Scientist: The target is a BolA family transcriptional regulator from Rhodobacterales: MQVRLIIQNKLEKVFKPHTLNVIDESYKHVGHIGYRPEGETHFRVEMKSTAFKGLNRLEMQRQVFKVLKNEMNNQIHALSLHLSE

The starting nanobody is: QVQLQESGGGLVQAGGSLRVSCAASGRTSFTYNTAWFRQAPGKEREFLAAMIFGIFPRYGDSVRGRFTISRDYAKNSVDLQLDGLRPEDTAVYYCAATSDGEFSIGAELYPYWGQGTQVTVSS

Computed backbone of the complex, before any changes:
Amino acid sequence: MQVRLIIQNKLEKVFKPHTLNVIDESYKHVGHIGYRPEGETHFRVEMKSTAFKGLNRLEMQRQVFKVLKNEMNNQIHALSLHLSE
Amino acid sequence: QVQLQESGGGLVQAGGSLRVSCAASGRTSFTYNTAWFRQAPGKEREFLAAMIFGIFPRYGDSVRGRFTISRDYAKNSVDLQLDGLRPEDTAVYYCAATSDGEFSIGAELYPYWGQGTQVTVSS
Repeated sequence: MQVRLIIQNKLEKVFKPHTLNVIDESYKHVGHIGYRPEGETHFRVEMKSTAFKGLNRLEMQRQVFKVLKNEMNNQIHALSLHLSE
Repeated sequence: QVQLQESGGGLVQAGGSLRVSCAASGRTSFTYNTAWFRQAPGKEREFLAAMIFGIFPRYGDSVRGRFTISRDYAKNSVDLQLDGLRPEDTAVYYCAATSDGEFSIGAELYPYWGQGTQVTVSS
């Protein structure tokens, strides 16, 4: 299963967001450390969810990291989070 | 702006230990996404470890099990404990920080860097 789809499915299940975009940005890093020709190492996540109500930015980021912990330890070399309620 | 300052480098014999510290000043929200890199002469900067969102450690493959990253809340610093040092660990050790919400093992994604601290391991 593609890493992007794994990320998307995990975030949908936990946060039930009304807006979710999981974008593979690996193509922007050709020739950099951590780049793989097959991609799926650099991700941007844009997510709006009422699950974030009452949380500050750091709390939101930590919640997302907990859900993606396995991917963050293995496949993900860079992650950019844009989170709001 | 954040300003980063490394300390704790020096000369140590093989098998020894050192602790390097990265103190942040200015806009300290960047200390939540702080990483350590090193650079030996003629080589590219190598990712060693990061403290992601202030609490989640990530290690580079070459140093897994020998180096330990931690946060010192009293000093507002991110420290790297260097154990089992070898002559090939000789390098300038740099701390770096990203913007809030961003993590990378790649040096090119870090806008903020300290000046570095030299670690020299003699045989």

Where do they meet?

Colleague: The binder's CDR2 loop covers a helical face around target Arg62, Phe65 and Met72, while CDR3 pairs with the strand carrying target Leu79 and Leu81. Numbering is sequential along each chain, without an antibody scheme. Structures and outcomes are computed, not measured, and reflect how a prediction model rates each interface. Each mutant is compared with the parent, the best design so far.

Scientist: What about binder phenylalanine 56 to isoleucine, glutamate 108 to glutamine and leucine 109 to histidine?

Colleague: Phe56 touches target Arg62, Phe65 and Lys66; the others meet target His32 and His29, respectively. The modelled interface deteriorates sharply. Ile56 keeps only Phe65, while His109 hydrogen-bonds to His29. No single cause is isolated.

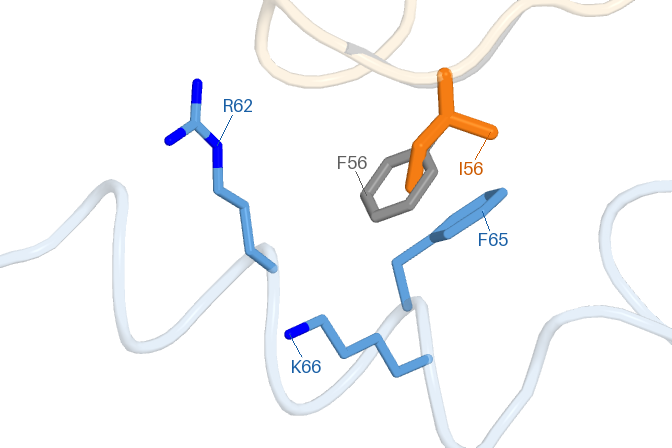
Phenylalanine 56 to isoleucine near target Arg62, Phe65 and Lys66, with the old side chain gray, the new orange and target residues blue. Each close-up shows one of several predicted models, with close polar atoms joined by dashes; only those that persist from model to model count as bonds in the text.

Scientist: Arginine 58 to tyrosine, glutamate 102 to tyrosine and isoleucine 105 to glutamate?

Colleague: Arg58 hydrogen-bonds to the target backbone at Met72 and Ile76; the others touch target Ser80 and His77. The predicted effect is strongly negative. Tyr58 rests against Met72 without those bonds, a plausible cost.

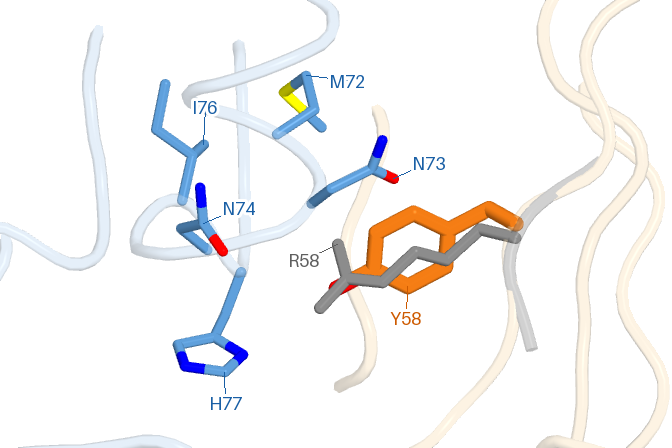
Arginine 58 to tyrosine near target Met72 and Ile76.

Scientist: Phenylalanine 53 to valine and phenylalanine 103 to glycine?

Colleague: Phe53 contacts target Gln61, Phe65 and Leu81; Phe103 contacts target Met72 and Leu79. This is predicted to be severely damaging. The binder cannot be placed reliably, perhaps because so much hydrophobic surface disappears.

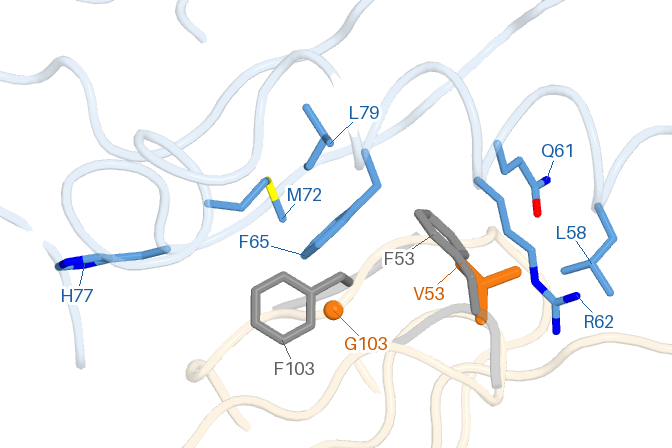
Phenylalanine 53 to valine and phenylalanine 103 to glycine, overlaid on the parent pose near target Phe65 and Met72.

Scientist: Isoleucine 55 to proline, aspartate 100 to leucine and glycine 101 to leucine?

Colleague: Ile55 touches target Arg62, Asp100 forms a salt bridge with target Arg57, and Gly101 pairs backbones with target Leu81. The modelled interface deteriorates greatly. The pairing survives, but losing the bridge and several other CDR3 contacts probably hurts.

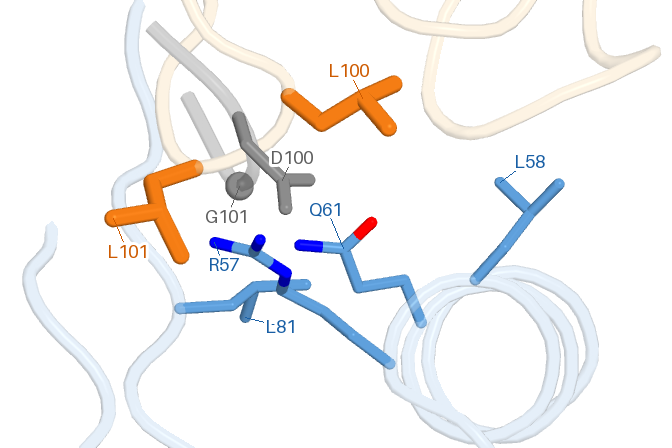
Aspartate 100 and glycine 101 to leucine near target Arg57 and Leu81.

Scientist: Glycine 101 to leucine, phenylalanine 103 to leucine and serine 104 to tyrosine?

Colleague: These line the target strand at Leu81, Leu79 and Ala78. The predicted effect is very negative. No dependable arrangement emerges, so crowding along the strand is only a guess.

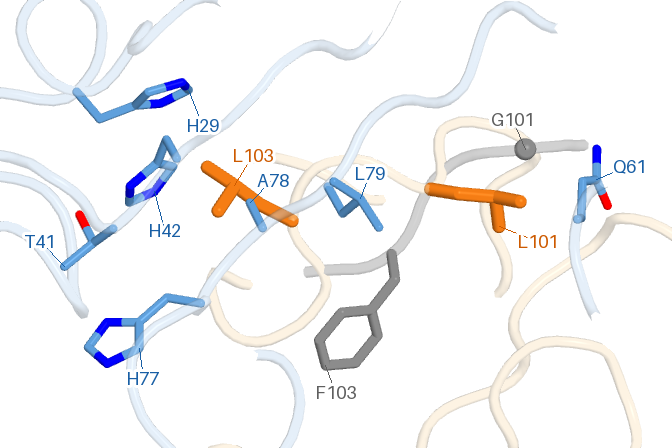
Glycine 101 and phenylalanine 103 to leucine, overlaid on the parent pose near target Ala78 and Leu79.

Scientist: Tyrosine 32 to glutamate and serine 104 to lysine?

Colleague: They lie against target Leu58 and Ala78. The pair is predicted to be highly damaging. Glu32 still reaches Leu58, but Lys104 only grazes the target. Charges may suit these nonpolar neighbours poorly.

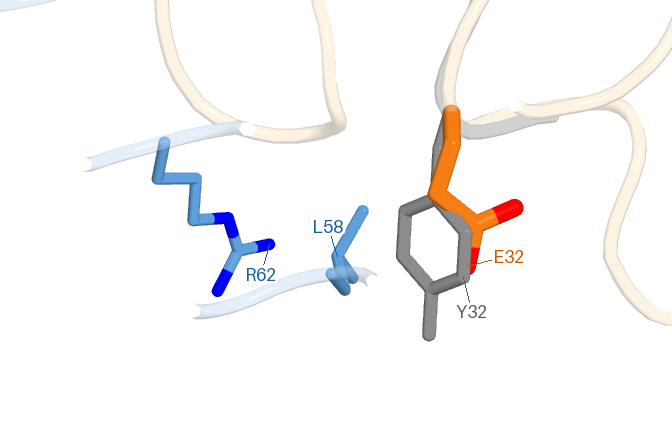
Tyrosine 32 to glutamate near target Leu58 and Arg62.

Scientist: Isoleucine 55 to glutamine and isoleucine 105 to glutamine?

Colleague: They touch target Arg62 and His77. The modelled interface deteriorates. Both contacts persist and Gln55 adds a hydrogen bond, though binder Leu109 leaves target His29. The contacts offer no clear explanation.

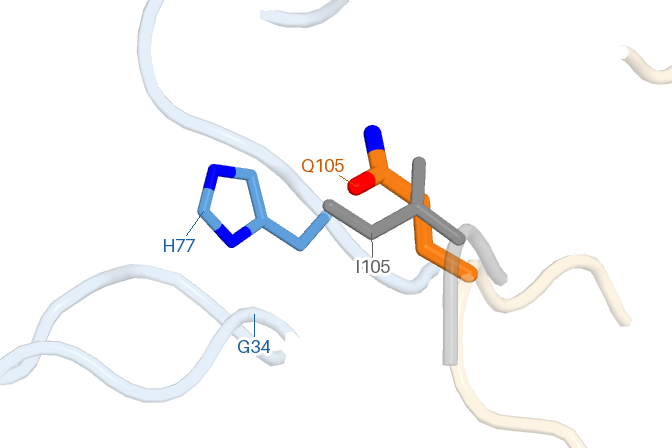
Isoleucine 105 to glutamine near target Gly34 and His77.

Scientist: Aspartate 100 to tyrosine and serine 104 to tyrosine?

Colleague: Asp100 engages target Arg57 and Gln61; Ser104 meets target Ala78. The predicted effect is negative. Tyr104 retains Ala78, but Tyr100 finds no stable partner, again suggesting that the carboxylate matters.

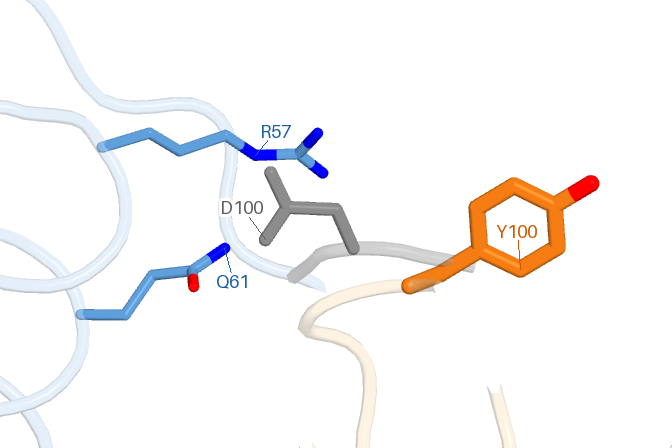
Aspartate 100 to tyrosine near target Arg57 and Gln61.

Scientist: Phenylalanine 53 to proline and serine 104 to glycine?

Colleague: Phe53 covers the helix and bonds through its backbone to target Arg62; Ser104 meets target Ala78. This is predicted to be damaging. Both new residues merely brush the target, probably leaving too little packing.

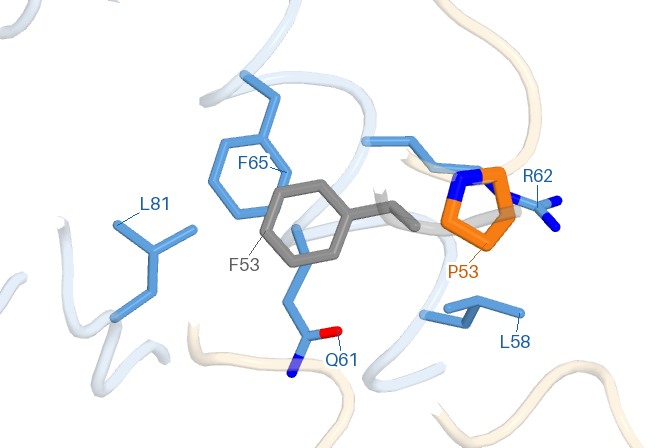
Phenylalanine 53 to proline near target Arg62 and Phe65.

Scientist: Isoleucine 52 to arginine and phenylalanine 103 to proline?

Colleague: Ile52 touches target Phe65, and Phe103 pairs backbones with target Leu79. The modelled interface deteriorates severely, leaving the binder's placement uncertain. Proline lacks the amide hydrogen used in strand pairing, and arginine may bury a charge.

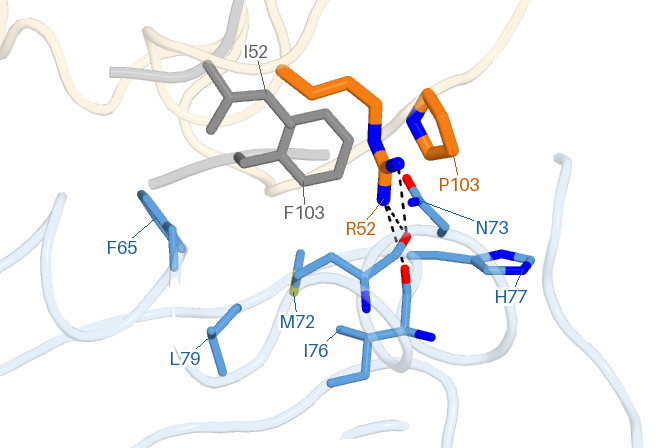
Isoleucine 52 to arginine and phenylalanine 103 to proline near target Phe65 and Leu79.

Scientist: Glycine 106 to tyrosine and tyrosine 110 to methionine?

Colleague: Gly106 grazes target Ile33; Tyr110 has no consistent contact. This is predicted to be advantageous and becomes the parent. Tyr106 nestles among target Ile33, Gly34, His42 and His77, hydrogen-bonding to His77 and the Gly34 backbone. Met110 stays unengaged, so the ring and hydroxyl may explain the gain, although neither replacement is tested alone.

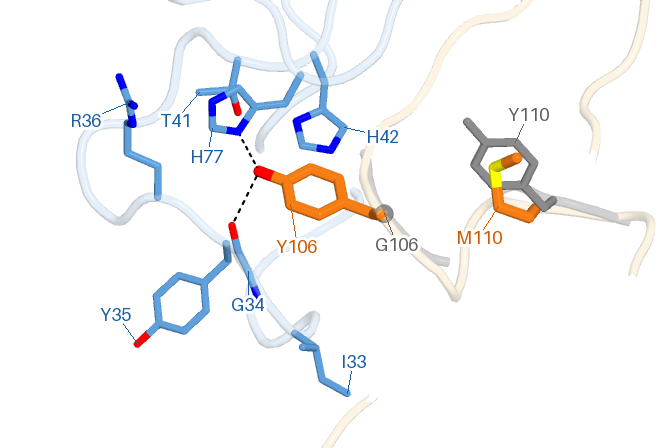
Glycine 106 to tyrosine and tyrosine 110 to methionine, with target Gly34, His42 and His77.

Scientist: Phenylalanine 53 to tyrosine, arginine 58 to tyrosine and phenylalanine 103 to methionine?

Colleague: The rings cover target Phe65 and Met72, and Arg58 bonds to the target backbone. The predicted effect is strongly negative. Tyr53 keeps its helix contacts, but Tyr58 loses the bonds and Met103 packs less widely; either loss could contribute.

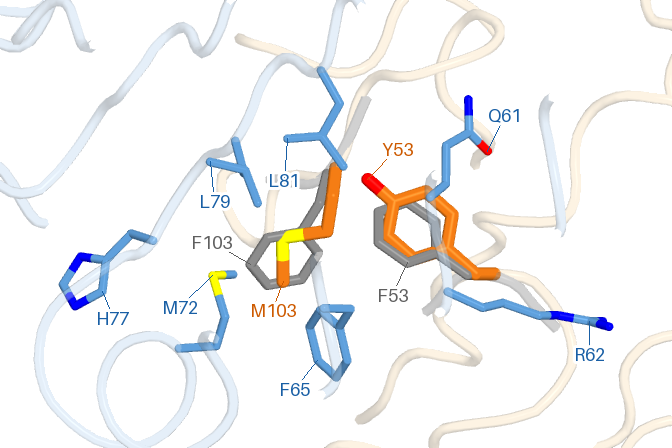
Phenylalanine 53 to tyrosine and phenylalanine 103 to methionine near target Phe65 and Met72.

Scientist: Phenylalanine 53 to leucine and leucine 109 to glutamate?

Colleague: Phe53 touches target Gln61, Phe65 and Leu81; Leu109 touches target His29. The modelled interface improves, and both replacements carry forward. Leu53 fits against target Leu58, Gln61, Arg62 and Phe65, while Glu109 hydrogen-bonds to target His29 and His42. An aliphatic group apparently suffices on the helix, and a carboxylate plausibly suits the histidines.

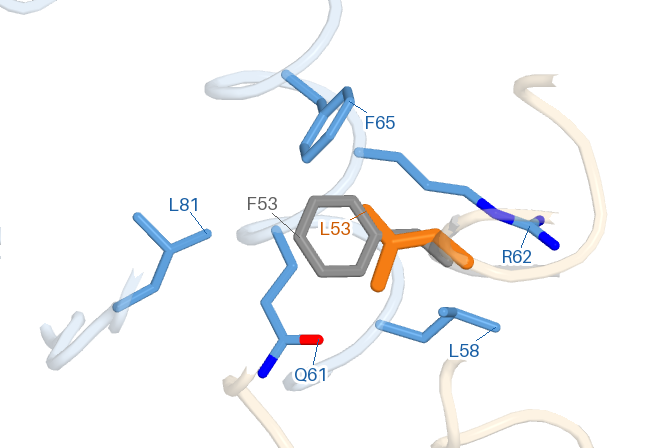
Phenylalanine 53 to leucine near target Leu58 and Phe65.

Scientist: Proline 57 to glutamate and glutamate 102 to tyrosine?

Colleague: Pro57 skims target Asn73; Glu102 hydrogen-bonds to target Ser80. The pair is predicted to be tolerated, with little change, so the parent stays. Tyr102 lies along target Ala78 through Ser80, perhaps trading the bond for packing.

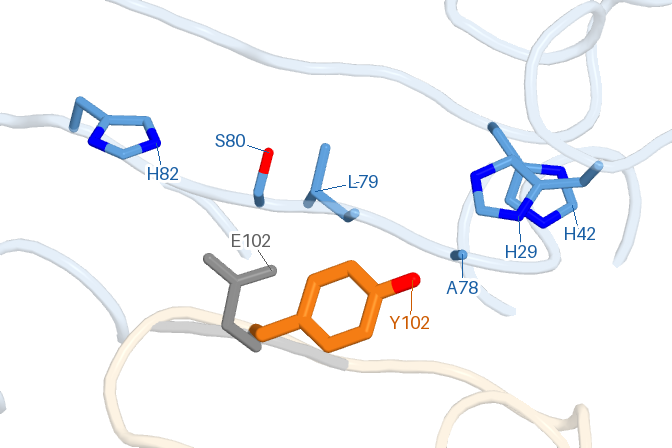
Glutamate 102 to tyrosine near target Ala78, Leu79 and Ser80.

Scientist: Leucine 53 to glutamate, arginine 58 to tyrosine and glycine 101 to alanine?

Colleague: Leu53 covers the helix; the others bond to the target backbone. The predicted effect is negative. Glu53 adds a bond to target Gln61 and Ala101 stays paired, but Tyr58 loses the bond to target Met72. That loss, or charge beside target Phe65, may be responsible.

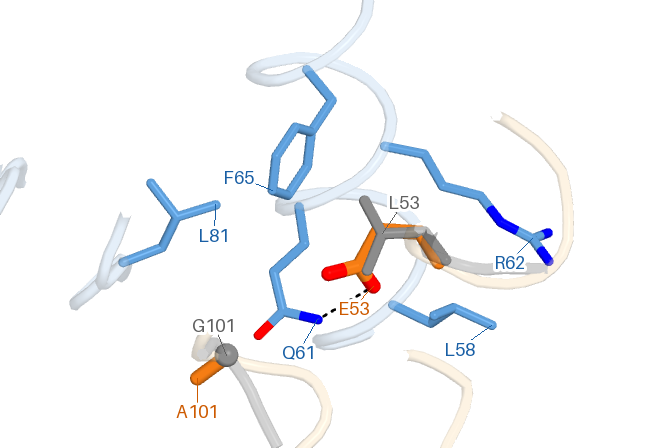
Leucine 53 to glutamate and glycine 101 to alanine near target Gln61, Phe65 and Leu81.

Scientist: Proline 57 to asparagine and arginine 58 to asparagine?

Colleague: Both neighbour target Asn73, with Arg58 bonding to target Met72 and Ile76. The modelled interface deteriorates. Asn58 scarcely reaches Met72 and seems too short to replace those bonds.

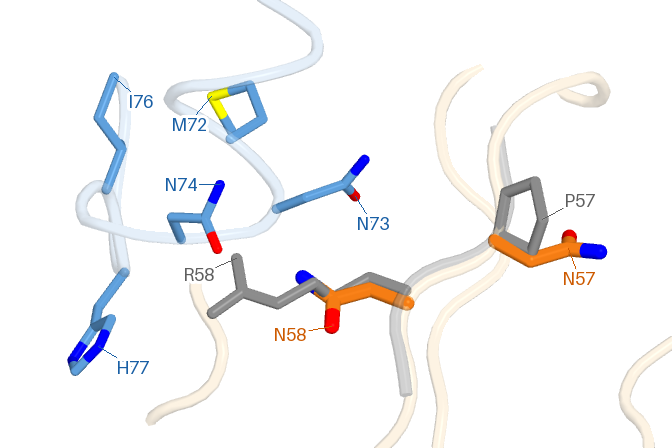
Proline 57 and arginine 58 to asparagine near target Met72, Asn73 and Ile76.

Scientist: Phenylalanine 103 to glutamine, serine 104 to aspartate and tyrosine 106 to tryptophan?

Colleague: They gather around target His77 and Ala78. This is predicted to be severely damaging. The binder shifts: Gln103 pairs with target Leu81, Trp106 takes over target Leu79, and binder Asp100 loses its salt bridge. The strand apparently slips out of register.

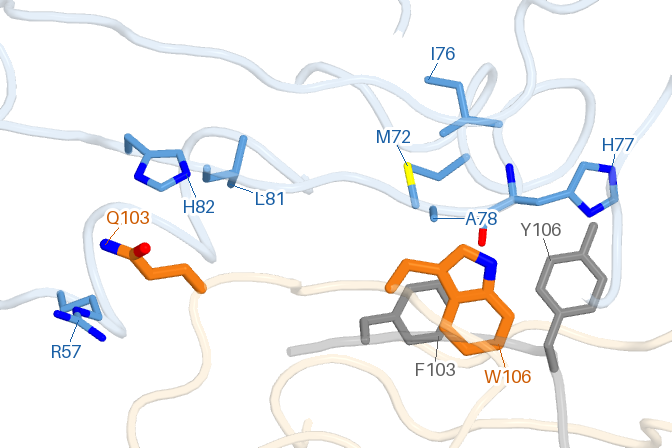
Phenylalanine 103 to glutamine and tyrosine 106 to tryptophan near target His77 and Leu81, with the parent overlaid on the new pose.

Scientist: Leucine 53 to proline and phenylalanine 56 to tryptophan?

Colleague: Both touch target Arg62 and Phe65. The predicted effect is negative. Trp56 extends to target Lys69 and Asn73, but Pro53 retains only Phe65, a loss the larger ring seemingly cannot offset.

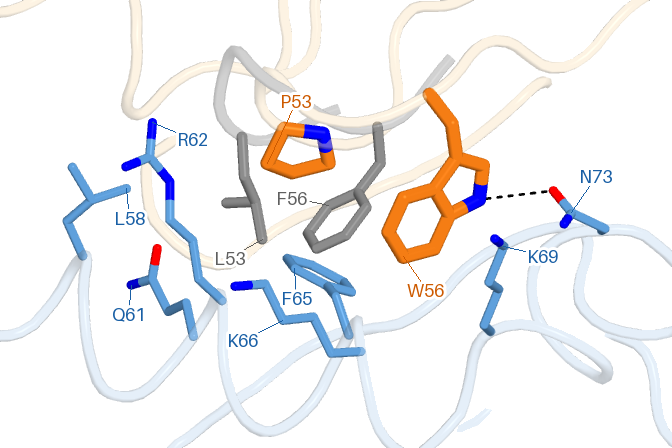
Leucine 53 to proline and phenylalanine 56 to tryptophan near target Phe65, Lys69 and Asn73.

Scientist: Isoleucine 55 to valine, phenylalanine 56 to serine and proline 57 to glutamate?

Colleague: Ile55 touches target Arg62, Phe56 touches target Arg62 and Phe65, and Pro57 skims target Asn73. The modelled interface improves, and all three are kept. Val55 now also reaches Phe65, Ser56 meets target Lys69, and Glu57 stays peripheral. Binder Arg58 gains a bond to the target Asn74 backbone. Smaller side chains may let the loop settle better, though their separate contributions are unknown.

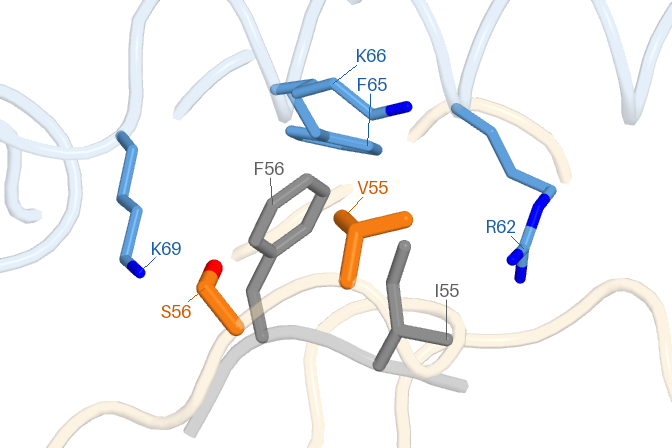
Isoleucine 55 to valine and phenylalanine 56 to serine near target Phe65 and Lys69, with the parent overlaid on the new pose.

Scientist: Which design is best overall?

Colleague: That mutant, whose modelled interface is confident and far better than the starting one. It carries the new residues Leu53, Val55, Ser56, Glu57, Tyr106, Glu109 and Met110: QVQLQESGGGLVQAGGSLRVSCAASGRTSFTYNTAWFRQAPGKEREFLAAMILGVSERYGDSVRGRFTISRDYAKNSVDLQLDGLRPEDTAVYYCAATSDGEFSIYAEEMPYWGQGTQVTVSS

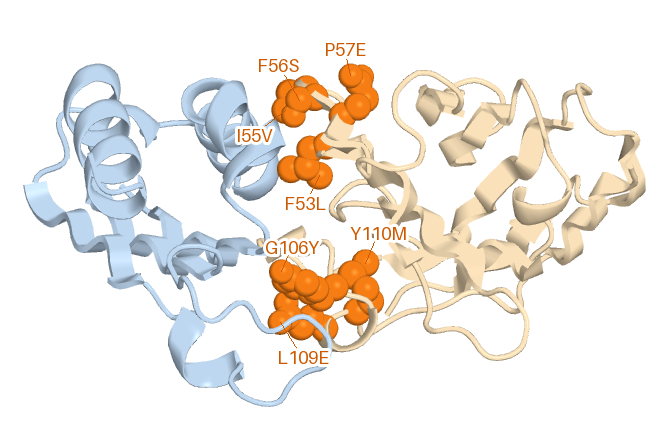
The final complex, with the target pale blue, the binder pale orange and side chains differing from the start as orange spheres.

Scientist: What does this target want from a binder?

Colleague: The predictions favor hydrophobic binder residues around target Phe65 and Met72: Ile52, Leu53, Val55 and Phe103. Position 56 needs no ring in that setting. They also favor binder Arg58 reaching the target backbone, Asp100 facing target Arg57, and backbone pairing through binder Gly101, Phe103 and Ile105. Near the target histidines, they favor Tyr106 for packing and hydrogen bonding, and Glu109 as an acceptor.

They disfavor mutants with proline at binder position 53 or 103, bulk at 101 or 104, or any tested replacement of Arg58, Asp100 or Phe103. Because every mutant combines replacements, these individual preferences remain inferences.